# Shaping a minibinder against a BPSL0067 family protein

The target is a BPSL0067 family protein from Burkholderiales.

Target sequence: MSYRYADVAELENETMVGSHQCVDLVKHYAGAPATSKWREGERVLDAVHIPVGTAIATFVNGKYQSHAHGNHAALFLRRDACCIWVMDQWANDKDKPKISSRPIPMRGKHKNGEYVNPSNNADAFSIIE

Starting minibinder, 63 residues: QREYTEEEYNEAYEFAYKEMLELRAAFRRHPELYSDPKTMDEIARRFMREDFFDYLRYVFEDQ

Folding the sequences together gives this model.
Amino acid sequence: MSYRYADVAELENETMVGSHQCVDLVKHYAGAPATSKWREGERVLDAVHIPVGTAIATFVNGKYQSHAHGNHAALFLRRDACCIWVMDQWANDKDKPKISSRPIPMRGKHKNGEYVNPSNNADAFSIIE
Amino acid sequence: QREYTEEEYNEAYEFAYKEMLELRAAFRRHPELYSDPKTMDEIARRFMREDFFDYLRYVFEDQ
Repeated sequence: MSYRYADVAELENETMVGSHQCVDLVKHYAGAPATSKWREGERVLDAVHIPVGTAIATFVNGKYQSHAHGNHAALFLRRDACCIWVMDQWANDKDKPKISSRPIPMRGKHKNGEYVNPSNNADAFSIIE
Repeated sequence: QREYTEEEYNEAYEFAYKEMLELRAAFRRHPELYSDPKTMDEIARRFMREDFFDYLRYVFEDQ
């Protein structure tokens, strides 16, 4: 079962929710459960179609990780030739005062096999189930 | 968290700089997606800083 907020585009410039963490957005609007219950669904870039507002996140071994870096969750907007576009939030950043959309480009992996900058890399995202 | 050698810092910088140039080139190929070239440059420059520390953390550190 995936989680979705169909009116995601209306969130542009709205006040952040919860503790302003990225996971709070998808839990509040898309009804996603606690992160310990998230399972990795289809990779965003492998999916034939993703409904607007689908909750997506980074995963390690099928699980969402709460590390200091490299973890992110967002609501899917669209995909284009260079990027996926997401609606997201995060705390404590003067350049991110509100919920806002942004592009996330395809970045691949480092030579050691880890995703380049996973929270800013379209290749690292899968559907939350 | 360990101290990195000068060579490790230089390798991370060269990676981040190359990625920044590639991102700017990719964004430039799709000007219809952005209303403002300054926005494209700011995104690539922000990623350069993050990519530098990402390289250090994920390539040279054990997690």

The structures and outcomes described here are computed predictions, not measurements, and real binding may differ.

## The binder's two helices and their connecting loop

Round 1 puts glutamine in place of Glu50, on the binder's second helix. The starting design is the parent, meaning the best design so far, and it has no reliable placement on the target, so Glu50 has no contacts to assign. The substitution is predicted to be harmful. Glutamine keeps the shape of glutamate and drops its charge, but the binder still finds no definite site.

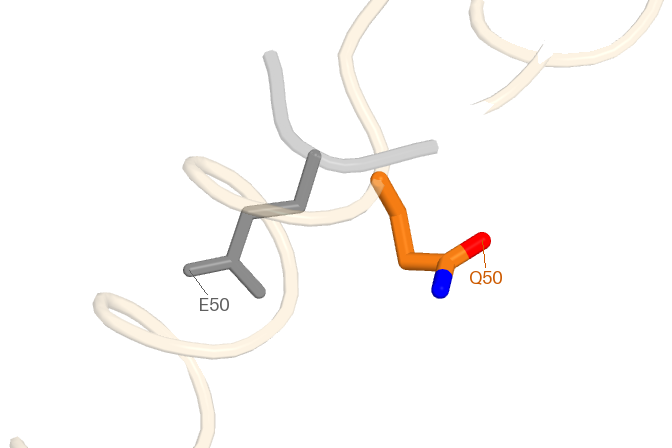
Glutamine (orange) in place of binder Glu50 (gray), with the parent overlaid on the variant and no target residue near enough to draw in the blue used for the target. In every panel, a dashed line is a polar contact in that particular model; a bond that most other predictions lack is treated as absent in the text.

Round 2 returns to the parent and tries methionine in place of Glu50. This too is predicted to be harmful. A flexible, nonpolar side chain leaves the docking as uncertain as the amide does, and the glutamate stays.

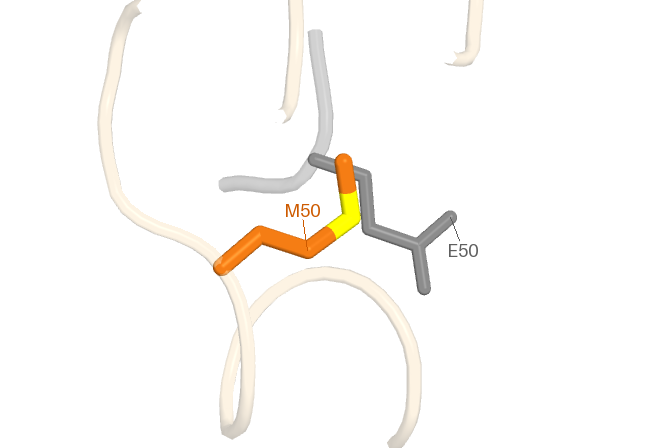
Methionine in place of binder Glu50, with no target residue close enough to show.

In round 3, leucine goes in place of Val59, near the end of the second helix, where the valine has no identifiable partner on the target. The prediction is that the change is harmful. Leucine generally suits a helix better than valine, but without a dependable complex there are no contacts to explain why it fares worse here.

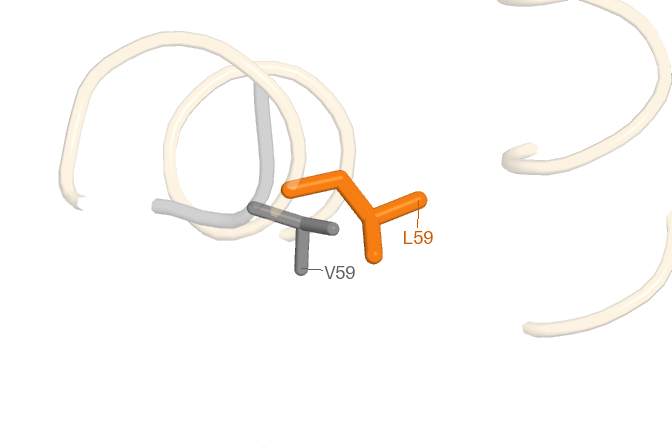
Leucine in place of binder Val59, with no target residue in range.

Round 4 moves to the first helix, with arginine in place of Glu19, whose contacts are likewise undefined. Reversing the charge is predicted to be harmful. The binder's position remains unresolved, so the loss cannot be traced to any particular charge on the target.

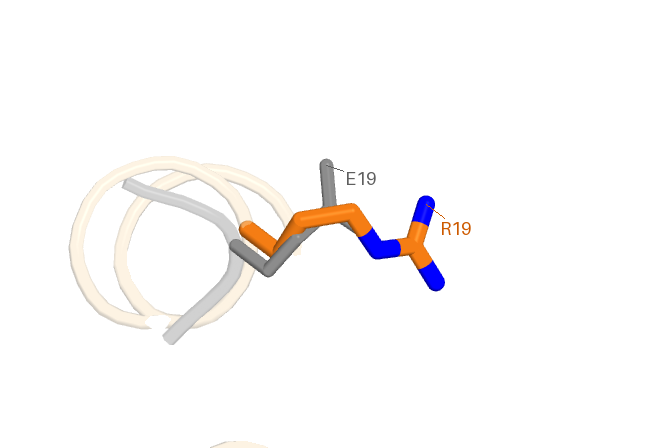
Arginine in place of binder Glu19, with no target residue near enough to draw.

Round 5 tests glutamine in place of Asp54, an acid on the second helix with no established partner. It comes out as harmful in the prediction. The side chain is now longer and neutral, and although some target residues lie nearby, the arrangement is too uncertain to read them as contacts.

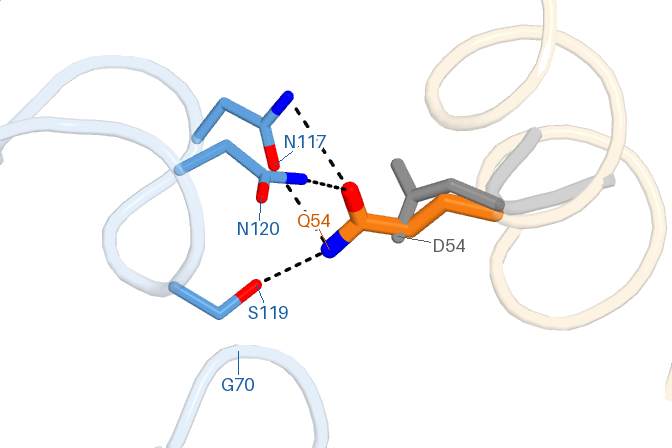
Glutamine in place of binder Asp54, with target Gly70, Asn117, Ser119 and Asn120.

Round 6 places arginine in place of Tyr34, in the loop between the helices, where the ring has no assignable target contact. The exchange is predicted to be harmful. An aromatic surface gives way to a flexible, positively charged chain, and no clear binding mode emerges.

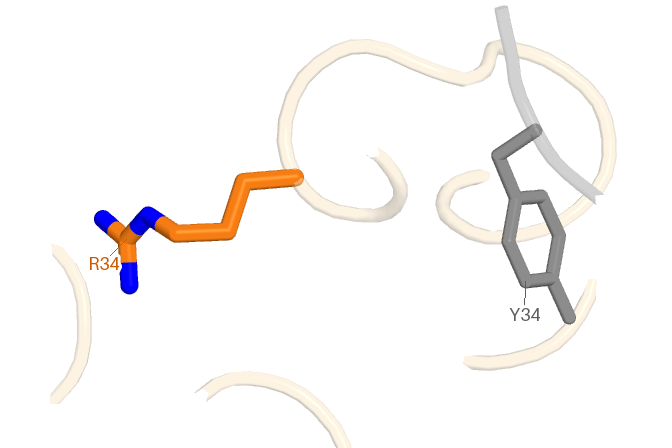
Arginine in place of binder Tyr34, with no target residue close by.

For round 7, the substitution is glutamine in place of Asp51, another second-helix acid whose partners are unknown in this parent. Again the predicted effect is harmful, and the docking stays unsettled. Neutralizing positions 50, 51 and 54 has now cost something each time, which suggests that negative charge on this stretch is useful.

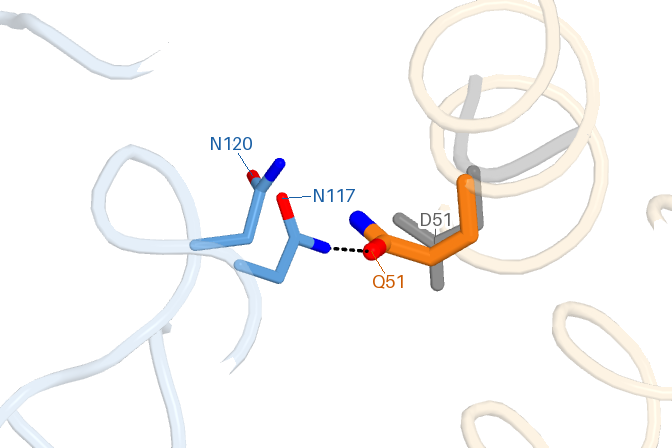
Glutamine in place of binder Asp51, with target Asn117 and Asn120.

Round 8 sets alanine in place of Glu19, trimming the side chain to a methyl group. This is predicted to be harmful. Alanine is an excellent helix former, yet that property evidently does not give the binder a defined seat on the target.

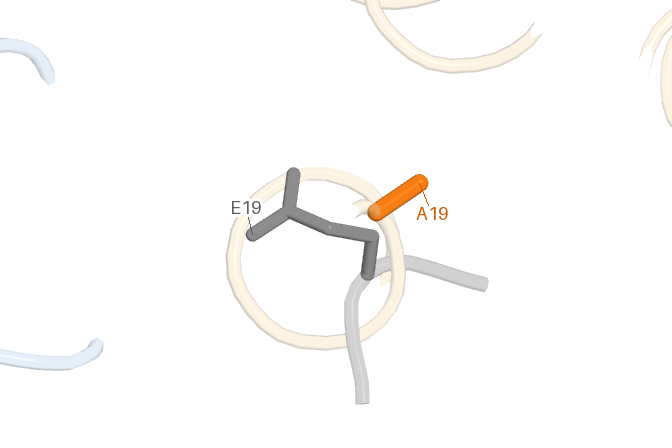
Alanine in place of binder Glu19, with no target residue within drawing distance.

Round 9 revisits the loop with glutamate in place of Tyr34. The predicted outcome is harmful, and the complex remains ill defined. Since both a positive and a negative replacement do worse, the loss of the tyrosine may matter more than the sign of the new charge.

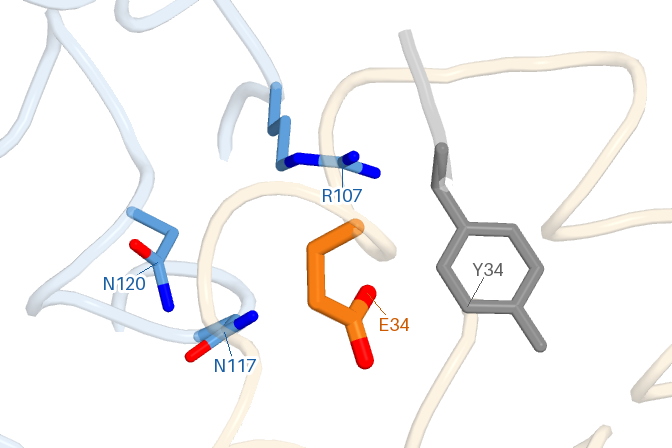
Glutamate in place of binder Tyr34, with target Arg107, Asn117 and Asn120.

In round 10, leucine stands in place of Asp54. The substitution is predicted to be harmful, with no trustworthy placement to inspect. Leucine branches much as aspartate does but, like the glutamine tried here, lacks the carboxylate, which is plausibly what both variants miss.

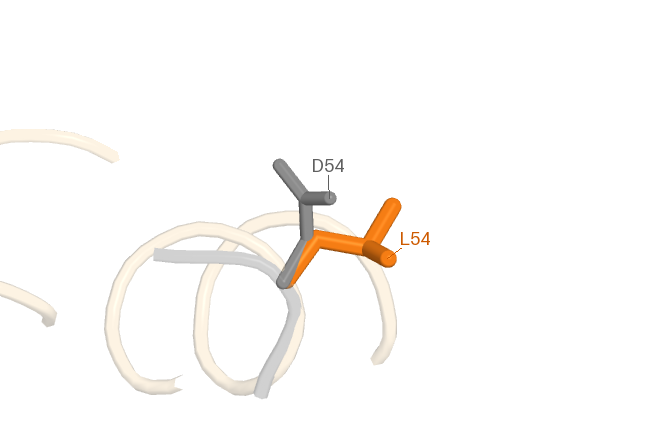
Leucine in place of binder Asp54, with no target residue near enough to appear.

Round 11 introduces leucine in place of Glu50. Like the other replacements at this position, it is predicted to be harmful. The binder is still adrift, and a branched hydrophobic group appears to be no substitute for the acid.

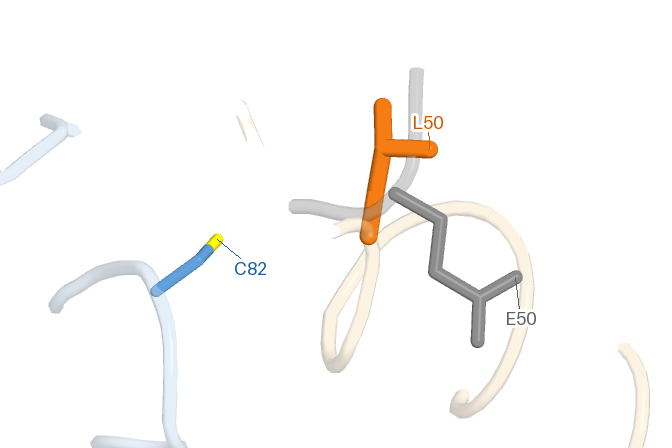
Leucine in place of binder Glu50, with target Cys82.

Round 12 tries isoleucine in place of Glu19. The result is harmful by prediction, and the binding site stays undetermined. Basic, small and bulky nonpolar residues have now all fallen short here, pointing tentatively to a preference for the glutamate itself.

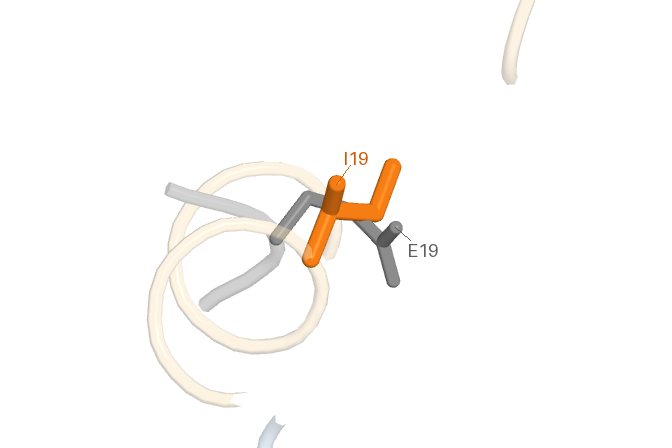
Isoleucine in place of binder Glu19, with no neighbouring target residue to draw.

Round 13 puts tyrosine in place of Arg57, late in the second helix, where the arginine has no definable contact. Trading the positive charge for a ring is predicted to be harmful. The variant does not dock convincingly either, so the structure offers no reason, and the starting design remains the parent.

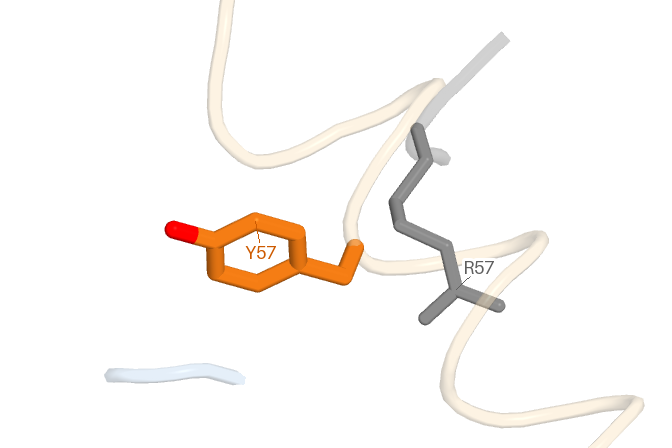
Tyrosine in place of binder Arg57, with no target residue close enough to include.

## The middle of the second helix

Round 14 tests isoleucine in place of Phe47, whose ring, like the rest of this parent, has no dependable contact with the target. The substitution is predicted to be very helpful, and the variant becomes the parent.

There is now a complex that can be interpreted. Binder Ile47 rests against target Pro105 and Asn120, and a backbone hydrogen bond links it to target Asn117. A likely explanation is fit: isoleucine keeps the position hydrophobic but is more compact than a phenyl ring, which may let the helix approach closely enough for its polar groups to find partners. Because the earlier placement is unknown, a clash involving the phenylalanine remains an inference.

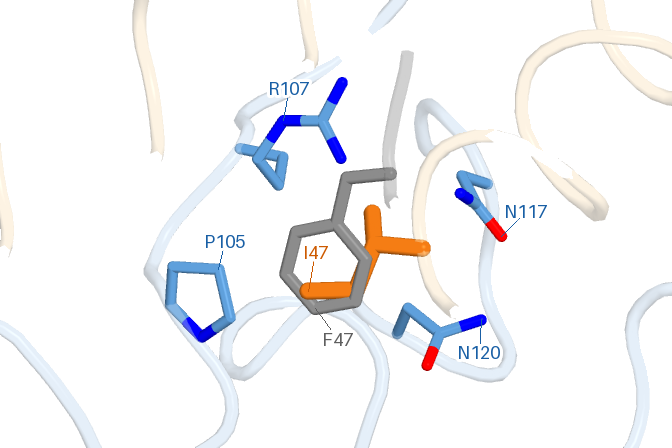
Isoleucine in place of binder Phe47, with target Pro105, Arg107, Asn117 and Asn120.

With Ile47 carried forward, round 15 repeats leucine in place of Glu50. In this parent the glutamate lies against target His69 and forms a hydrogen bond with it. The change is predicted to be severely harmful.

The binder loses its defined placement altogether. Leucine could in principle touch a histidine ring, but its side chain cannot accept a hydrogen bond, so the polar link to His69 probably helps hold the helix in position. Glutamine can form hydrogen bonds and still does worse in the starting design, which hints that the charge matters as well. Glu50 is kept.

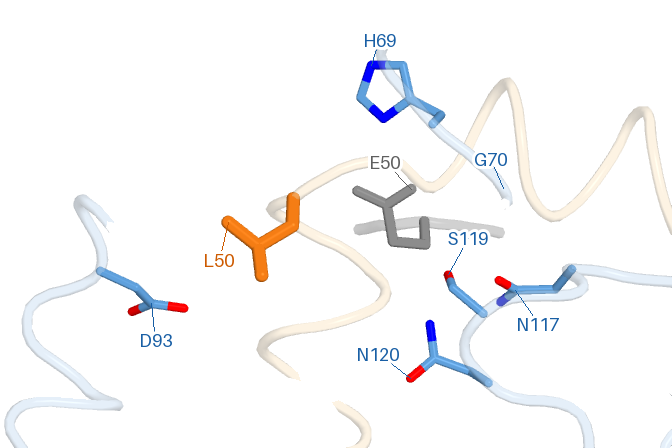
Leucine in place of binder Glu50, overlaid on the parent's complex, with target His69, Gly70, Asp93, Asn117, Ser119 and Asn120.

## The loop beside target Asp80 and Cys82

Round 16 puts phenylalanine in place of His30, a binder loop residue that only grazes target Cys82. This is predicted to be harmful, and the parent is unchanged. The new ring does settle against target Ala81 and Cys82, so the local contact grows while the design gets worse. The contacts do not explain that result. Perhaps the loop prefers a polar residue at what looks like the edge of the interface.

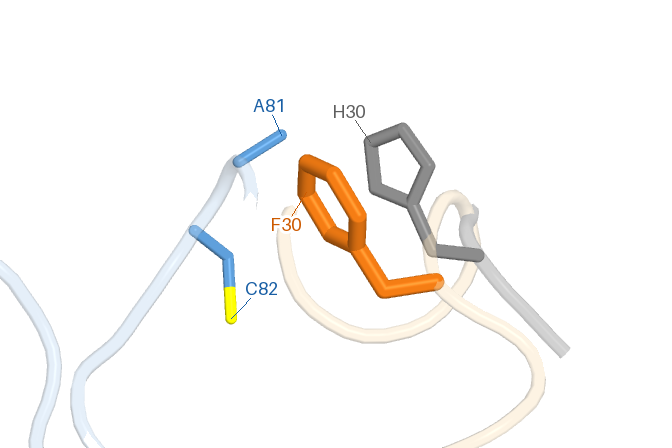
Phenylalanine in place of binder His30, with target Ala81 and Cys82.

Further along the loop, round 17 tries isoleucine in place of Leu33, which leans on target Asp80. The swap is predicted to be harmless, leaving the design about level with the parent, and it is not carried forward.

Ile33 meets the same Asp80, but contacts shift elsewhere. Binder Phe27, Tyr34 and Met40 all lose their packing against target Pro103, while Phe27 picks up target Cys82 and binder Arg57 reaches target His69. These gains and losses may roughly cancel. Even moving the branch point of one side chain can rearrange a modelled interface without changing its overall standing.

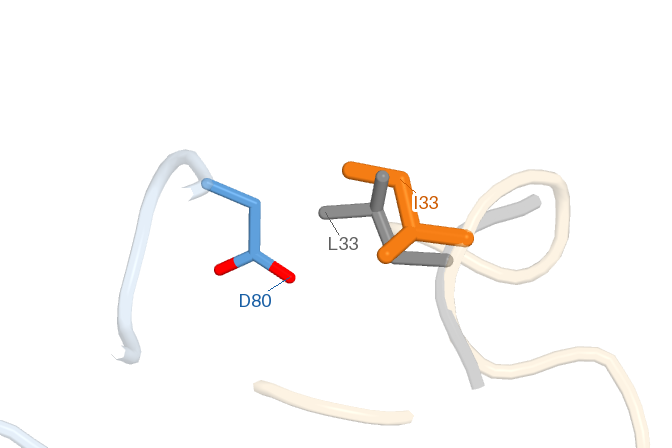
Isoleucine in place of binder Leu33, with target Asp80.

## Around target Trp90 and Cys82

Round 18 introduces histidine in place of Arg46, a second-helix residue that lies against target Trp90. The prediction is that this is strongly helpful, and His46 joins Ile47 in the new parent.

The histidine touches the same tryptophan, so no new partner accounts for the gain. A compact, flat imidazole may sit against the indole more comfortably than a long, mobile arginine. Histidine is also mostly neutral, which could ease repulsion from nearby target Arg102. Target Asp93 and Asp95 are in the neighbourhood too, however, so the charge argument is uncertain.

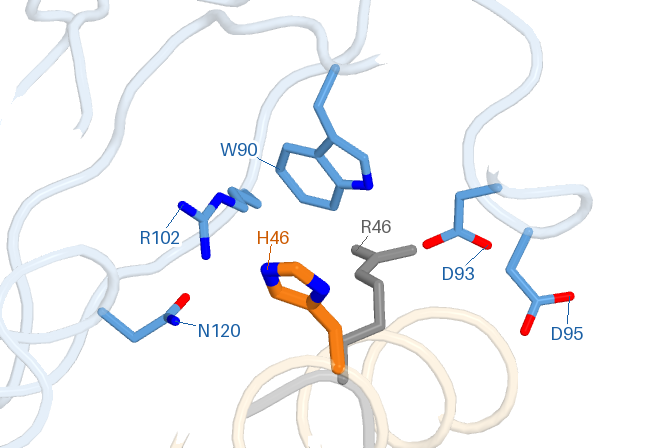
Histidine in place of binder Arg46, with target Trp90, Asp93, Asp95, Arg102 and Asn120.

Round 19 tests phenylalanine in place of His30 on this new parent, where the histidine makes no consistent contact with the target. Here the substitution is predicted to be very harmful, and His30 stays. The phenylalanine finds no lasting partner either, and binder Tyr34 loses its packing against target Cys83. Taken with round 16, this suggests that position 30 acts indirectly, perhaps through the shape of the loop, since phenylalanine does worse whether or not it reaches the target.

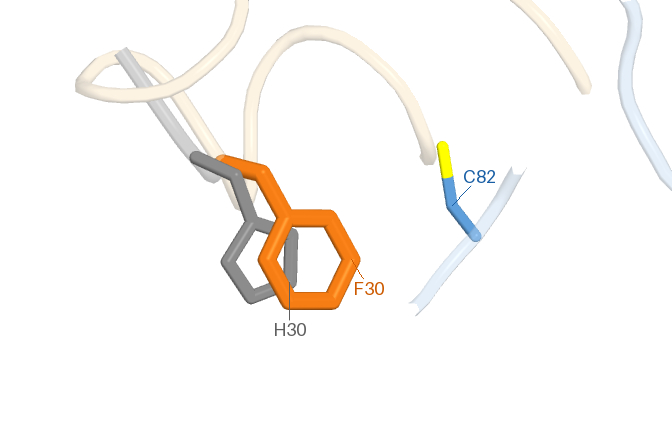
Phenylalanine in place of binder His30 in the His46 background, with target Cys82.

## The whole interface

The best design of the run has histidine in place of Arg46 and isoleucine in place of Phe47. It is predicted to be far better than the starting design, and its interface is modelled with confidence.

Final sequence: QREYTEEEYNEAYEFAYKEMLELRAAFRRHPELYSDPKTMDEIARHIMREDFFDYLRYVFEDQ

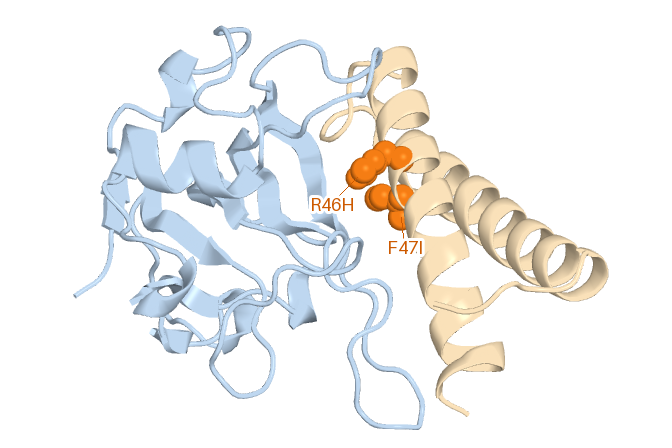
The final complex, with the target in pale blue, the binder in pale orange and the changed side chains, His46 and Ile47, as orange spheres.

The predictions favor compact side chains in the middle of the binder's second helix. Isoleucine at 47 fits against target Pro105 and Asn120, and histidine at 46 lies against target Trp90. Each brings a large gain as a single substitution over a bigger residue, although His46 is tested only with Ile47 already present and no other replacement is tried at either site.

Around that centre, the predictions favor keeping specific acids. The clearest case is binder Glu50, which hydrogen bonds to target His69. In the final model, binder Glu19 and Asp51 form salt bridges with target Arg107, Asp51 also hydrogen bonds to target Asn117, and binder Asp54 bonds to target His110 and the backbone of Asn117. Every replacement tried at these positions does worse, though those at 19, 51 and 54 are made on a parent with no defined placement, so the link to these contacts is inferred.

In the binder's loop, tyrosine is favored at 34 over either charge. It combines a hydrogen bond to target Asp80 with packing against target Cys83, Trp85 and Pro103. Position 33 accepts leucine or isoleucine. Nearby, the binder's nonpolar residues cover a target strand, with Leu23 on Pro105, Phe27 and Met40 on Pro103, and Ile43 on Arg102, although the rounds do not test these positions.

Elsewhere, binder Arg57, which is preferred to tyrosine in the starting design, pairs with target Glu114. Among the untested residues, binder Arg49 pairs with target Asp93, binder Phe53 rests on target His69, and binder Tyr58 lies along target His110 and Asn112 while bonding to the backbone of Lys111. Not every acid looks well placed: binder Glu42 and Asp62 sit near the like charges of target Asp95 and Glu114, respectively, at a cost that is unknown.

What the predictions disfavor is returning to phenylalanine at 47 or arginine at 46, removing the acids at 19, 50, 51 and 54, putting a charge at 34, or using phenylalanine at 30, tyrosine at 57 or leucine at 59. They favor a closely fitting His46 and Ile47, flanked by carboxylates that meet the target's histidines, Asn117 and Arg107, with a loop that keeps His30 and Tyr34.